Designing a helical minibinder for a Kiloniella Rap1a domain protein

How does a binder grip a helix whose face is partly glycine? Glycine offers no side chain to hold, so a partner has to lie close against the backbone while also accommodating the aromatic, aliphatic and charged groups nearby. This is the problem posed by our target, a Rap1a immunity protein domain-containing protein from Kiloniella. All structures and effects on binding described here are computed, not measured.

Target sequence: MFRIFIFGFLLFTSSNSFAGQQLTNKELAQLCNSEDRWYGGLCNGYITGTVESLLEMREQGLIAEAFCFPANTQRGQYIDLIRQSFANKAETQSAFENIVLTLREKYPCE

Starting binder, 83 residues: QLSDKQLKVIEIAEKKFYKAFIEFFKEEEEEEEEEEEEDDDDDDDIEEEIEEIFEKYKIPEPKEELLQVAQNLAINILNFLLQ

The two are predicted to dock like this:
């Protein structure tokens, strides 16, 4: 039973990635580059979930537009864009921030 | 101490994440029969669909990592709202 975890002895950055803490570009890229379907689901869920949440919040008038997709923009297009973005972004940057900034750069509003 | 608006935002973010996660696995098996889930009332069944995915793909990992990613997204969406 490993509920106690040898947490105090292994001082890795695990506290930054659980309990809703920051997810970095390095960590998201690892999910997205895994050949394991389960990690692929986490990758796609995070990217798509981010986009859909921002679109829904904008639709409800809760936020201003974060980015502006052209008509008929498909999920695969922006997922591929984000996956390609990891190569030229700091590994320690927030993945959420990278998604928003990359999409706003590619799909600016007016 | 979260407002009703902030709680709603967290709910939106978690729902969107889990729906996208589930759709990823559905798209891999059946491209068109369930191409879009237009309803957003089916939240109570999300846990069942996720459990089904665990069984089908024999995923040994606990739900904790799935929950952590969902919570990370929700917190970041909330912070985006608050800026």
């Amino acid at each position: 039973m490993f509920r106690i975890f040898i947490f105090g002895f292994l001082l890795f950055t695990s506290s930054n990635s659980f309990a809703g803490q920051q997810l970095t570009n390095k960590e998201l890229a690892q999910l997205c580059n895994s050949e394991d379907r389960w990690y692929g689901g986490l990758c796609n869920g995070y990217i798509t979930g981010t986009v859909e949440s921002l679109l829904e919040m904008r639709e409800q008038g809760l936020i201003a537009e974060a980015f502006c997709f052209p008509a008929n923009t498909q999920r695969g297009q922006y997922i591929d864009l984000i996956r390609q973005s990891f190569a030229n972004k700091a590994e320690t940057q927030s993945a959420f921030e990278n998604i928003v900034l990359t999409l706003r750069e590619k799909y600016p509003c007016e | 101490q979260l407002s009703d608006k902030q709680l709603k935002v967290i709910e939106i973010a978690e729902k969107k994440f889990y729906k996208a996660f589930i759709e990823f696995f559905k798209e891999e098996e059946e491209e068109e029969e369930e191409e879009e889930e237009e309803d957003d009332d089916d939240d109570d069944d999300i846990e069942e669909e996720i459990e089904e995915i665990f069984e089908k793909y024999k995923i040994p990992e606990p739900k904790e990592e799935l929950l952590q990613v969902a919570q990370n997204l929700a917190i970041n969406i909330l912070n985006f709202l608050l800026q």

The binder meets the target mainly through its first and third helices. Helix 1 runs along the target's Gly41, Gly45 and Gly49, while helix 3 reaches the target's Tyr46, Met57 and Phe96. Each design makes two swaps in the running best, which at the outset is the starting binder.

1. We begin with K8T and F24S, and the predicted hold on the target is neither tighter nor looser. Binder Phe24 lies against the target's Arg37, Gly40, Gly41 and Asn44, whereas serine trades that packing for a hydrogen bond to Asn44. Position 8 only grazes the target with either side chain. The large ring at 24 appears dispensable, perhaps because the new bond compensates. The running best stays.

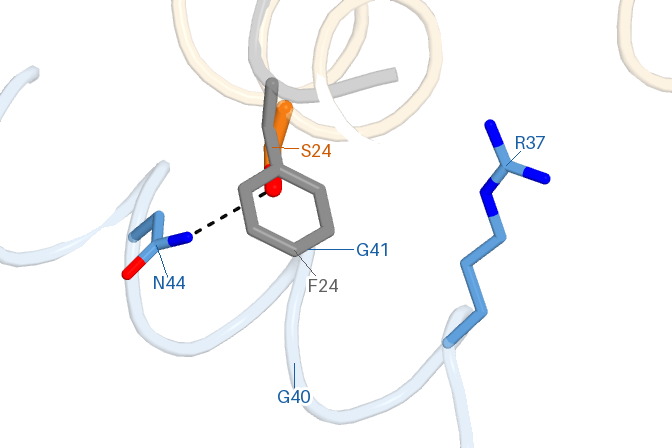
F24S beside target Arg37, Gly40, Gly41 and Asn44, with the old side chain gray, the new one orange and target residues blue. In every panel, a dashed line is a polar contact in that particular model; a bond that most other predictions lack is treated as absent in the text.

2. Once E27L and I59A are in the sequence, affinity is expected to be about unchanged. Binder Glu27 only brushes the target's Arg75, and leucine finds no lasting partner. In the binder's loop, alanine at 59 still touches the target's Trp38, as isoleucine does, so this contact seems to need little bulk. Neither swap is kept.

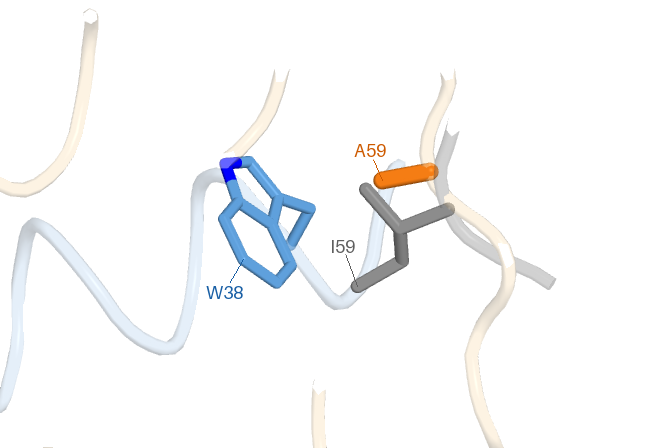
I59A next to target Trp38, with the old binder laid onto the new pose.

3. The design with K5Y and N72Q shows a predicted loss of affinity and is dropped. Tyrosine at 5 keeps lysine's contact with the target's Leu62 and adds a hydrogen bond to its backbone. Glutamine, one carbon longer than binder Asn72, gives up a hydrogen bond to target Tyr46 and rests on target Leu23. Binder Leu73 and Ile77 also lose contact with target Phe96 and Ser53, respectively. Disturbed helix 3 packing may be the cost, but we cannot assign it to either swap.

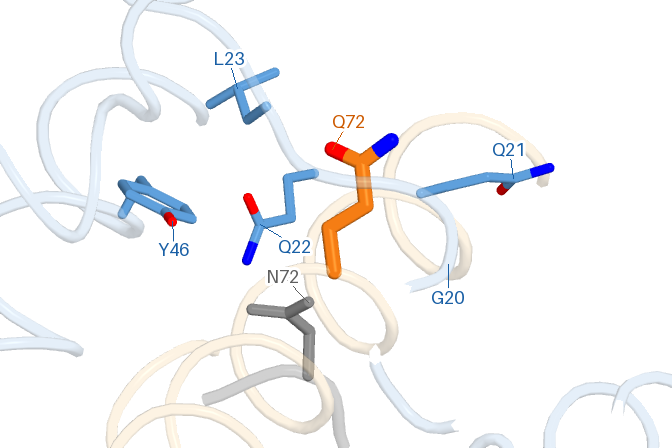
N72Q among target Gly20, Gln21, Gln22, Leu23 and Tyr46.

4. Applied together, I59V and Q68Y are predicted to be neutral for binding. Valine preserves the binder loop's contact with target Trp38. Binder Gln68 rests on the target's Phe18, while tyrosine there merely skims the target's Gln22, Leu23 and Glu27. An aromatic ring probably offers little unless it has a surface to settle on. We keep the running best.

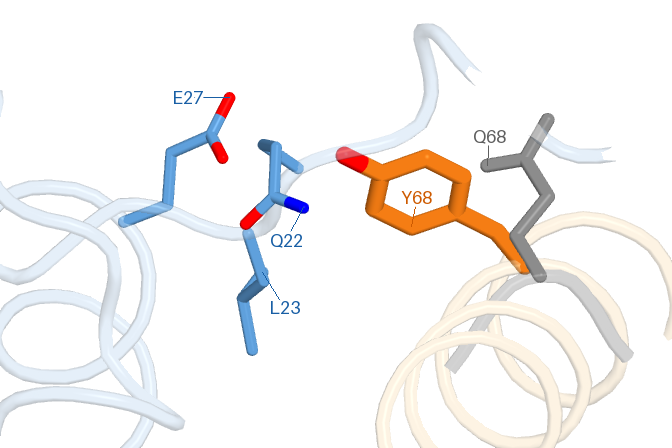
Q68Y near target Gln22, Leu23 and Glu27, with the old binder laid onto the new pose.

5. Next come K16S and F17Y, which neither help nor hurt modelled binding. Binder Lys16 stretches across the target's Gly49, Glu52 and Glu56, but the short serine reaches only Glu52. Tyrosine at 17 covers target Gly45 and Tyr46 just as phenylalanine does. The pose shifts, and binder Val9 picks up target Ser53 and Glu56, possibly offsetting the shorter side chain. The running best stands.

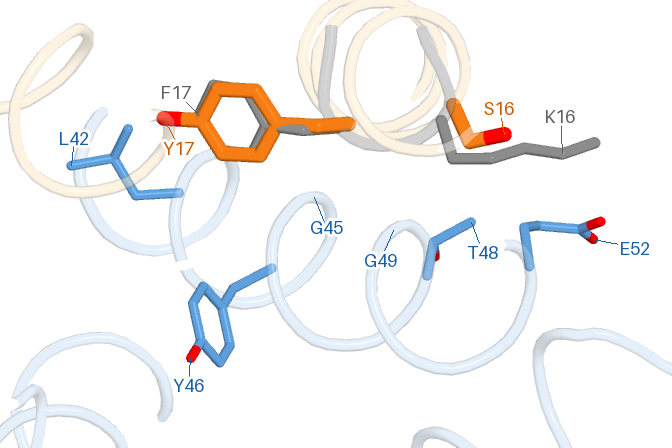
F17Y and K16S with target Gly45, Tyr46, Gly49 and Glu52, the old binder laid onto the new pose.

6. With E28D and I59M, the computed grip on the target stays about the same. Binder Glu28 both lies against the target's Arg37 and forms a salt bridge with it; the shorter aspartate retains only the bridge. Methionine takes over the contact with target Trp38. Both swaps conserve the side chain's basic character, which may explain the even result. Neither is carried forward.

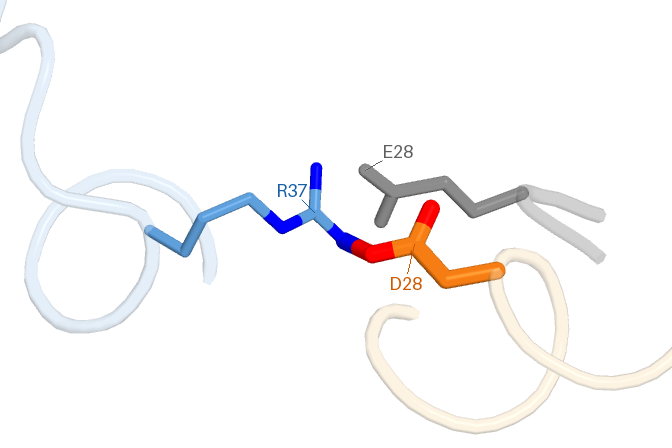
E28D next to target Arg37.

7. After Q71N and N76F are introduced, predicted affinity is far lower. Binder position 71 makes only glancing contact before and after. Binder Asn76 touches the target's Phe96, and phenylalanine extends this to target Gln22 and Ser94. Next door, however, binder Ile77 loses target Ser53 and Leu54. The ring may gain its contacts by unseating its neighbor, although neither swap is tested alone. We discard both.

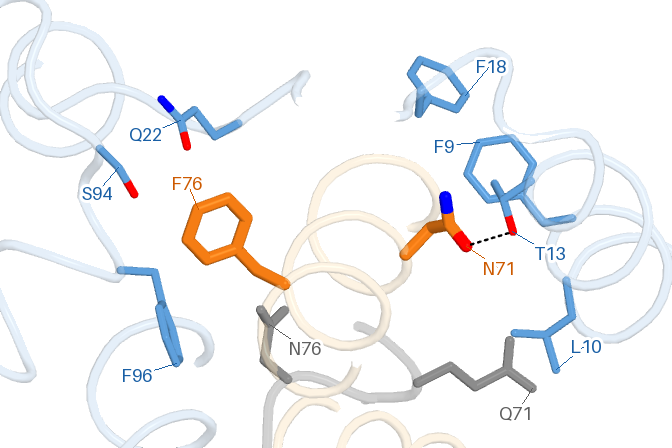
N76F and Q71N with target Leu10, Phe18, Gln22, Ser94 and Phe96.

8. For F17N with F24H, the prediction is a loss of affinity, so the running best remains. Asparagine at 17 hydrogen-bonds to the backbone of target Gly45 but lacks phenylalanine's contact with target Tyr46. Histidine at 24 keeps the packing on target Gly40, Gly41 and Asn44 and bonds to the backbone of target Arg37. Since design 1 tolerates serine at 24, the missing ring at 17 is the likelier cause. Polar groups must shed water to bind, so new hydrogen bonds need not repay lost packing.

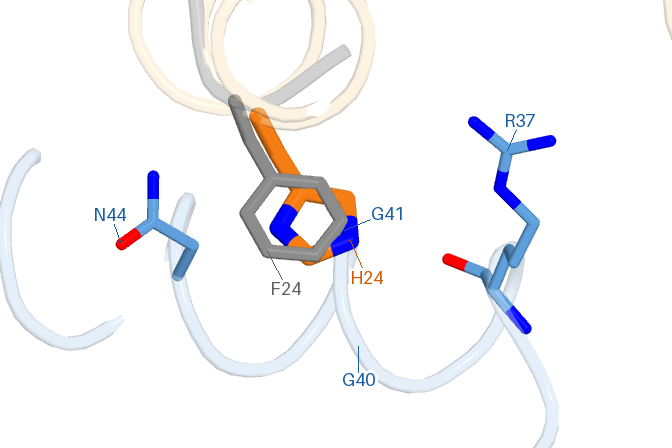
F24H against target Arg37, Gly40, Gly41 and Asn44.

9. In this binder, K5L and I59R are expected to make no real difference to binding. Leucine replaces lysine against the target's Leu62. Arginine at 59 keeps isoleucine's contact with target Trp38, adding a salt bridge to target Asp36 and a hydrogen bond to target Tyr39. Meanwhile binder Glu23 loses its bridge to target Arg75. The gains and losses may cancel, or these peripheral polar contacts may simply be worth little. The swaps are not retained.

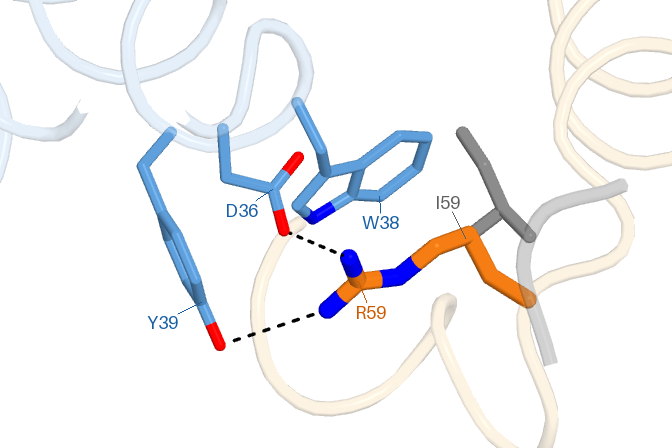
I59R with target Asp36, Trp38 and Tyr39.

10. We evaluate E61Q and I77R, which hurt predicted binding severely. Binder Glu61 has no stable partner, while glutamine touches the target's Phe7 and Trp38. Binder Ile77 nestles among target Ser53, Leu54, Met57 and Phe96. Arginine hydrogen-bonds to Ser53 and reaches target Thr50, but loses Leu54. The pose moves, separating binder Val69 from target Tyr46 and binder Leu73 from Phe96. A long, charged side chain in this largely nonpolar patch is the probable culprit. The running best is unchanged.

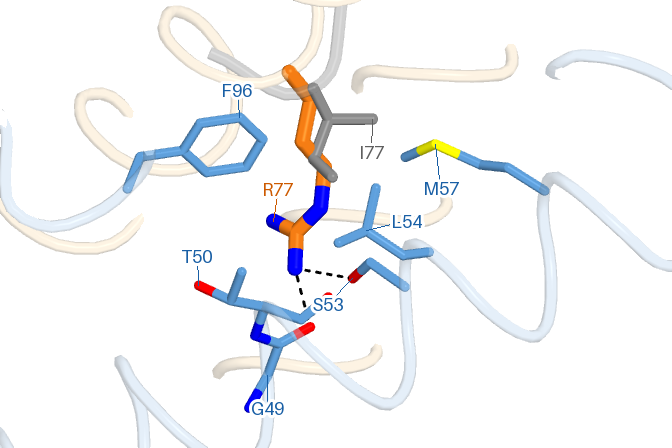
I77R among target Thr50, Ser53, Leu54, Met57 and Phe96.

11. The swaps are now F21H and F24Y, and the modelled hold is looser. Binder Phe21 spans the target's Trp38, Gly41 and Leu42. Histidine gains a hydrogen bond to the Gly41 backbone but no longer reaches Leu42. Tyrosine at 24 preserves the old packing except on target Arg37. As in design 8, suspicion falls on the phenylalanine made polar, here Phe21, though the pairing leaves this unproven. Both swaps are set aside.

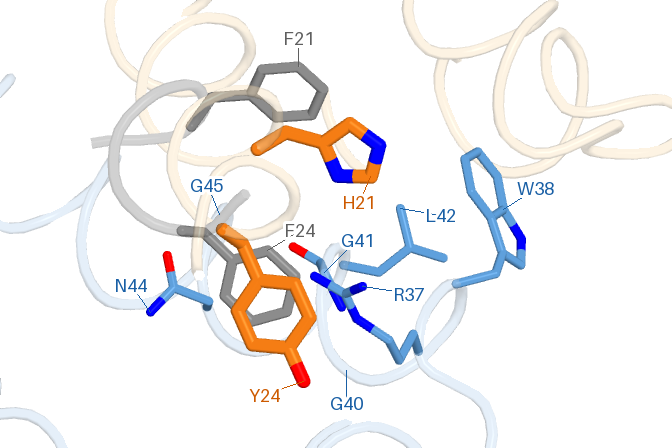
F24Y and F21H with target Arg37, Trp38, Gly41, Leu42 and Asn44.

12. With K16R and E28Y in place, affinity should be about level, by the prediction. Arginine at 16 forms salt bridges with the target's Glu52 and Glu56, while giving up lysine's packing on Glu56 and target Gly49. Tyrosine at 28 lies against target Arg37 without glutamate's salt bridge. Charge pairs are thus both gained and lost, with no evident net benefit. The running best carries on.

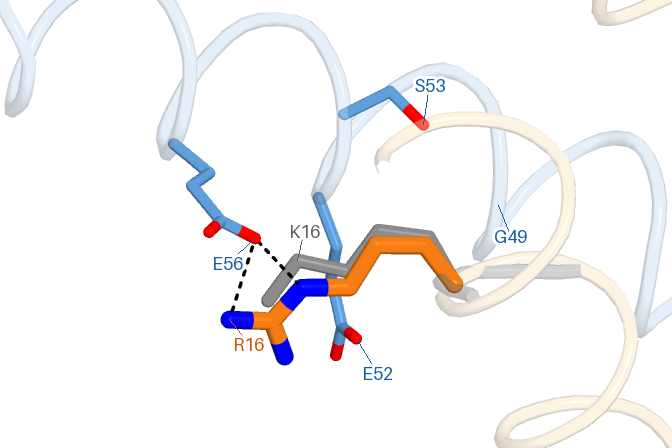
K16R near target Gly49, Glu52, Ser53 and Glu56, with the old binder laid onto the new pose.

13. Combining I12M and E28L gives a predicted gain in affinity. Binder Ile12 touches the target's Ser53 and Glu56, and the longer, flexible methionine also reaches target Met57, which binder Val9 no longer contacts. Leucine at 28 packs against target Arg37 with no salt bridge. Better nonpolar fit is a plausible explanation, but the credit belongs to the pair. This design becomes the running best.

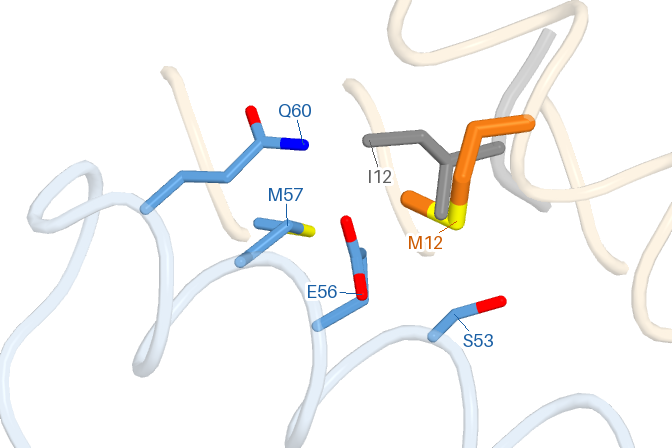
I12M against target Ser53, Glu56, Met57 and Gln60.

14. Added to that design, E23R and P62G are predicted to benefit binding. Binder Glu23 has no persistent contact in the running best. Arginine forms a salt bridge with the target's Glu52 and lies against target Arg75, despite their like charges. Binder position 62 hardly touches target Trp38 as either proline or glycine. The new bridge may help, but so might a more flexible backbone at 62. Both swaps join the running best.

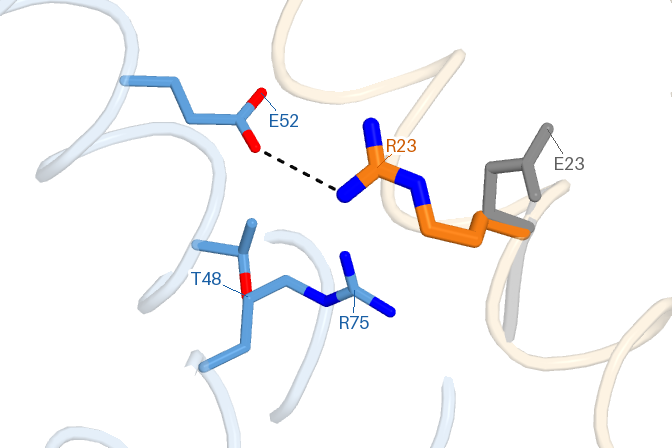
E23R with target Thr48, Glu52 and Arg75, the old binder laid onto the new pose.

15. Testing V69L and N72L, we find computed binding neither helped nor hurt. Leucine at 69 extends valine's contact with target Tyr46 to target Leu23 and Leu42. Leucine at 72 rests on target Gln21, giving up asparagine's hydrogen bonds to Tyr46 and the Gln21 backbone. Added packing may balance lost bonding, and Asn72 does not appear indispensable. The running best stays at design 14.

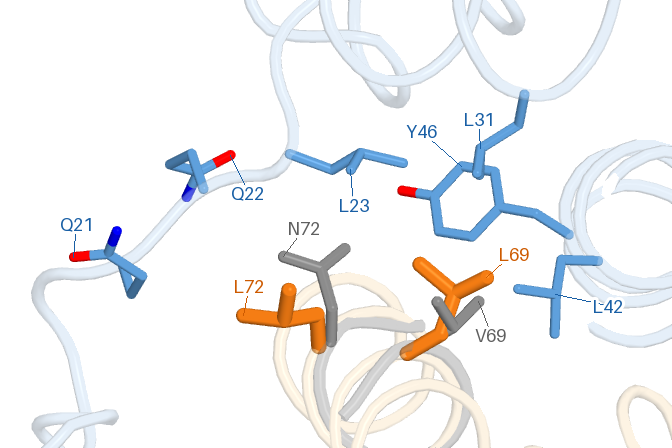
N72L and V69L among target Gln21, Leu23, Leu42 and Tyr46.

16. Under K5I and I59F, the predicted hold is no tighter and no looser. Isoleucine at 5 makes fainter contact with the target's Leu62 than lysine does. Phenylalanine replaces isoleucine against target Trp38, while binder Phe25 loses contact with that tryptophan. Position 59 again seems indifferent to the side chain it carries. We retain neither swap.

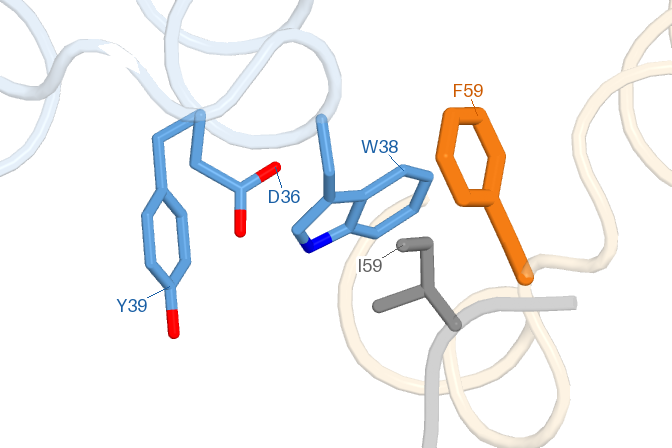
I59F beside target Asp36, Trp38 and Tyr39.

17. Once E51I and I77W are present, expected affinity is much lower. Isoleucine at 51 loses glutamate's contact with the target's Phe2. Tryptophan at 77 abandons target Leu54, Met57 and Phe96, lying instead on target Tyr46, Thr50 and Ser53 and hydrogen-bonding to Thr50. The pose shifts, and binder Phe17 leaves target Gly45. Together with design 10, this suggests that position 77 demands a compact shape, and hydrophobicity alone is not enough. Both swaps are rejected.

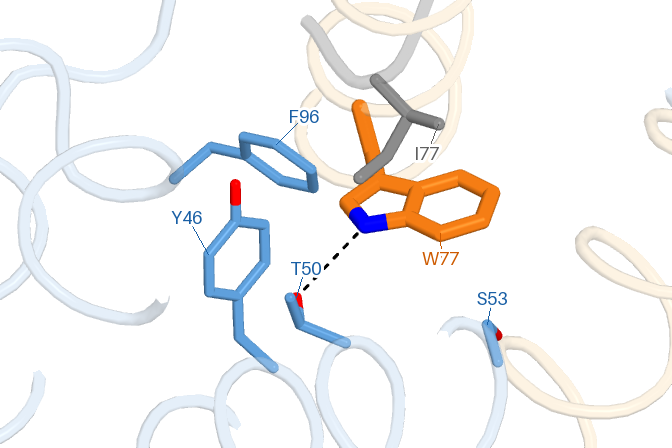
I77W with target Tyr46, Thr50, Ser53 and Phe96, the old binder laid onto the new pose.

18. For G62R and L73T, the computed result is an affinity loss. Arginine at 62 turns glycine's faint contact with target Trp38 into packing and forms a salt bridge with target Asp36. Binder Leu73 fits among the target's Tyr46, Gly49, Thr50 and Phe96, but the smaller, polar threonine keeps only Tyr46. An underfilled hollow is the likely cost, although losing the glycine could contribute. Neither swap is kept.

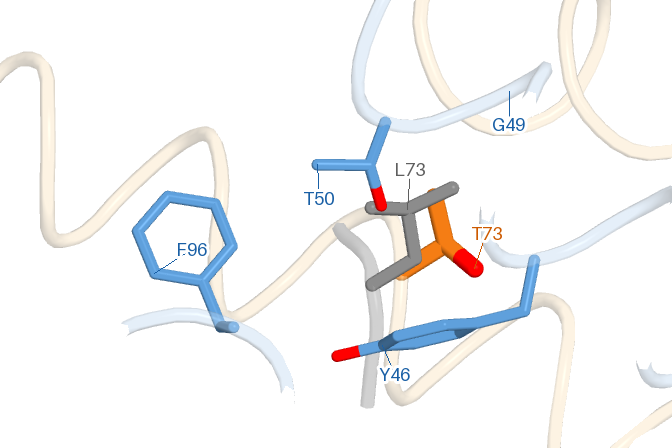
L73T among target Tyr46, Gly49, Thr50 and Phe96.

The best overall is design 14, which carries I12M, E23R, E28L and P62G. Its interface is modelled with confidence, and it is predicted to bind better than the starting binder.

Final sequence: QLSDKQLKVIEMAEKKFYKAFIRFFKELEEEEEEEEEEDDDDDDDIEEEIEEIFEKYKIPEGKEELLQVAQNLAINILNFLLQ

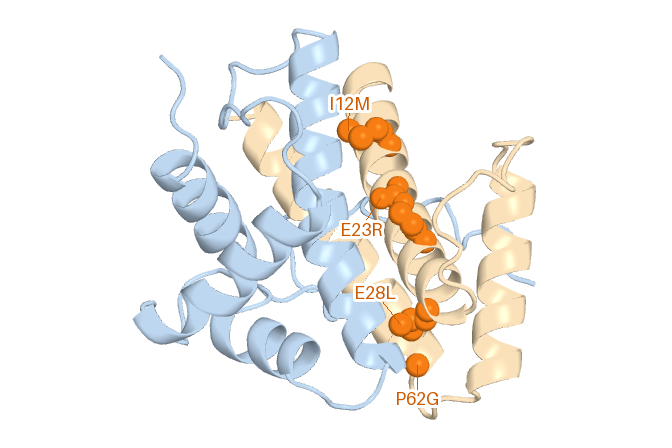
The final complex, with the target pale blue, the binder pale orange and side chains that differ from the start as orange spheres.

What does this target want? The predictions favor a close-fitting nonpolar core, though the paired swaps make each assignment an inference. On binder helix 1, they favor an aromatic ring at 17 over target Gly45 and Tyr46, and phenylalanine at 21 across target Trp38, Gly41 and Leu42. On helix 3, they favor Leu73 and Ile77, which fill the surface from target Tyr46 to Met57 and Phe96. Binder Phe80 and Leu81 extend this patch but are untested.

Around that core, the predictions favor binder Met12 toward target Met57 together with Leu28 on target Arg37, and binder Arg23 toward target Glu52 together with Gly62. Binder position 59 accepts small, large and charged side chains, and 16 and 24 also appear to have latitude. The things to avoid are charge or extra bulk at binder position 77, a large ring at 76, and smaller polar replacements at 17, 21 or 73, even when the exchange offers a new hydrogen bond.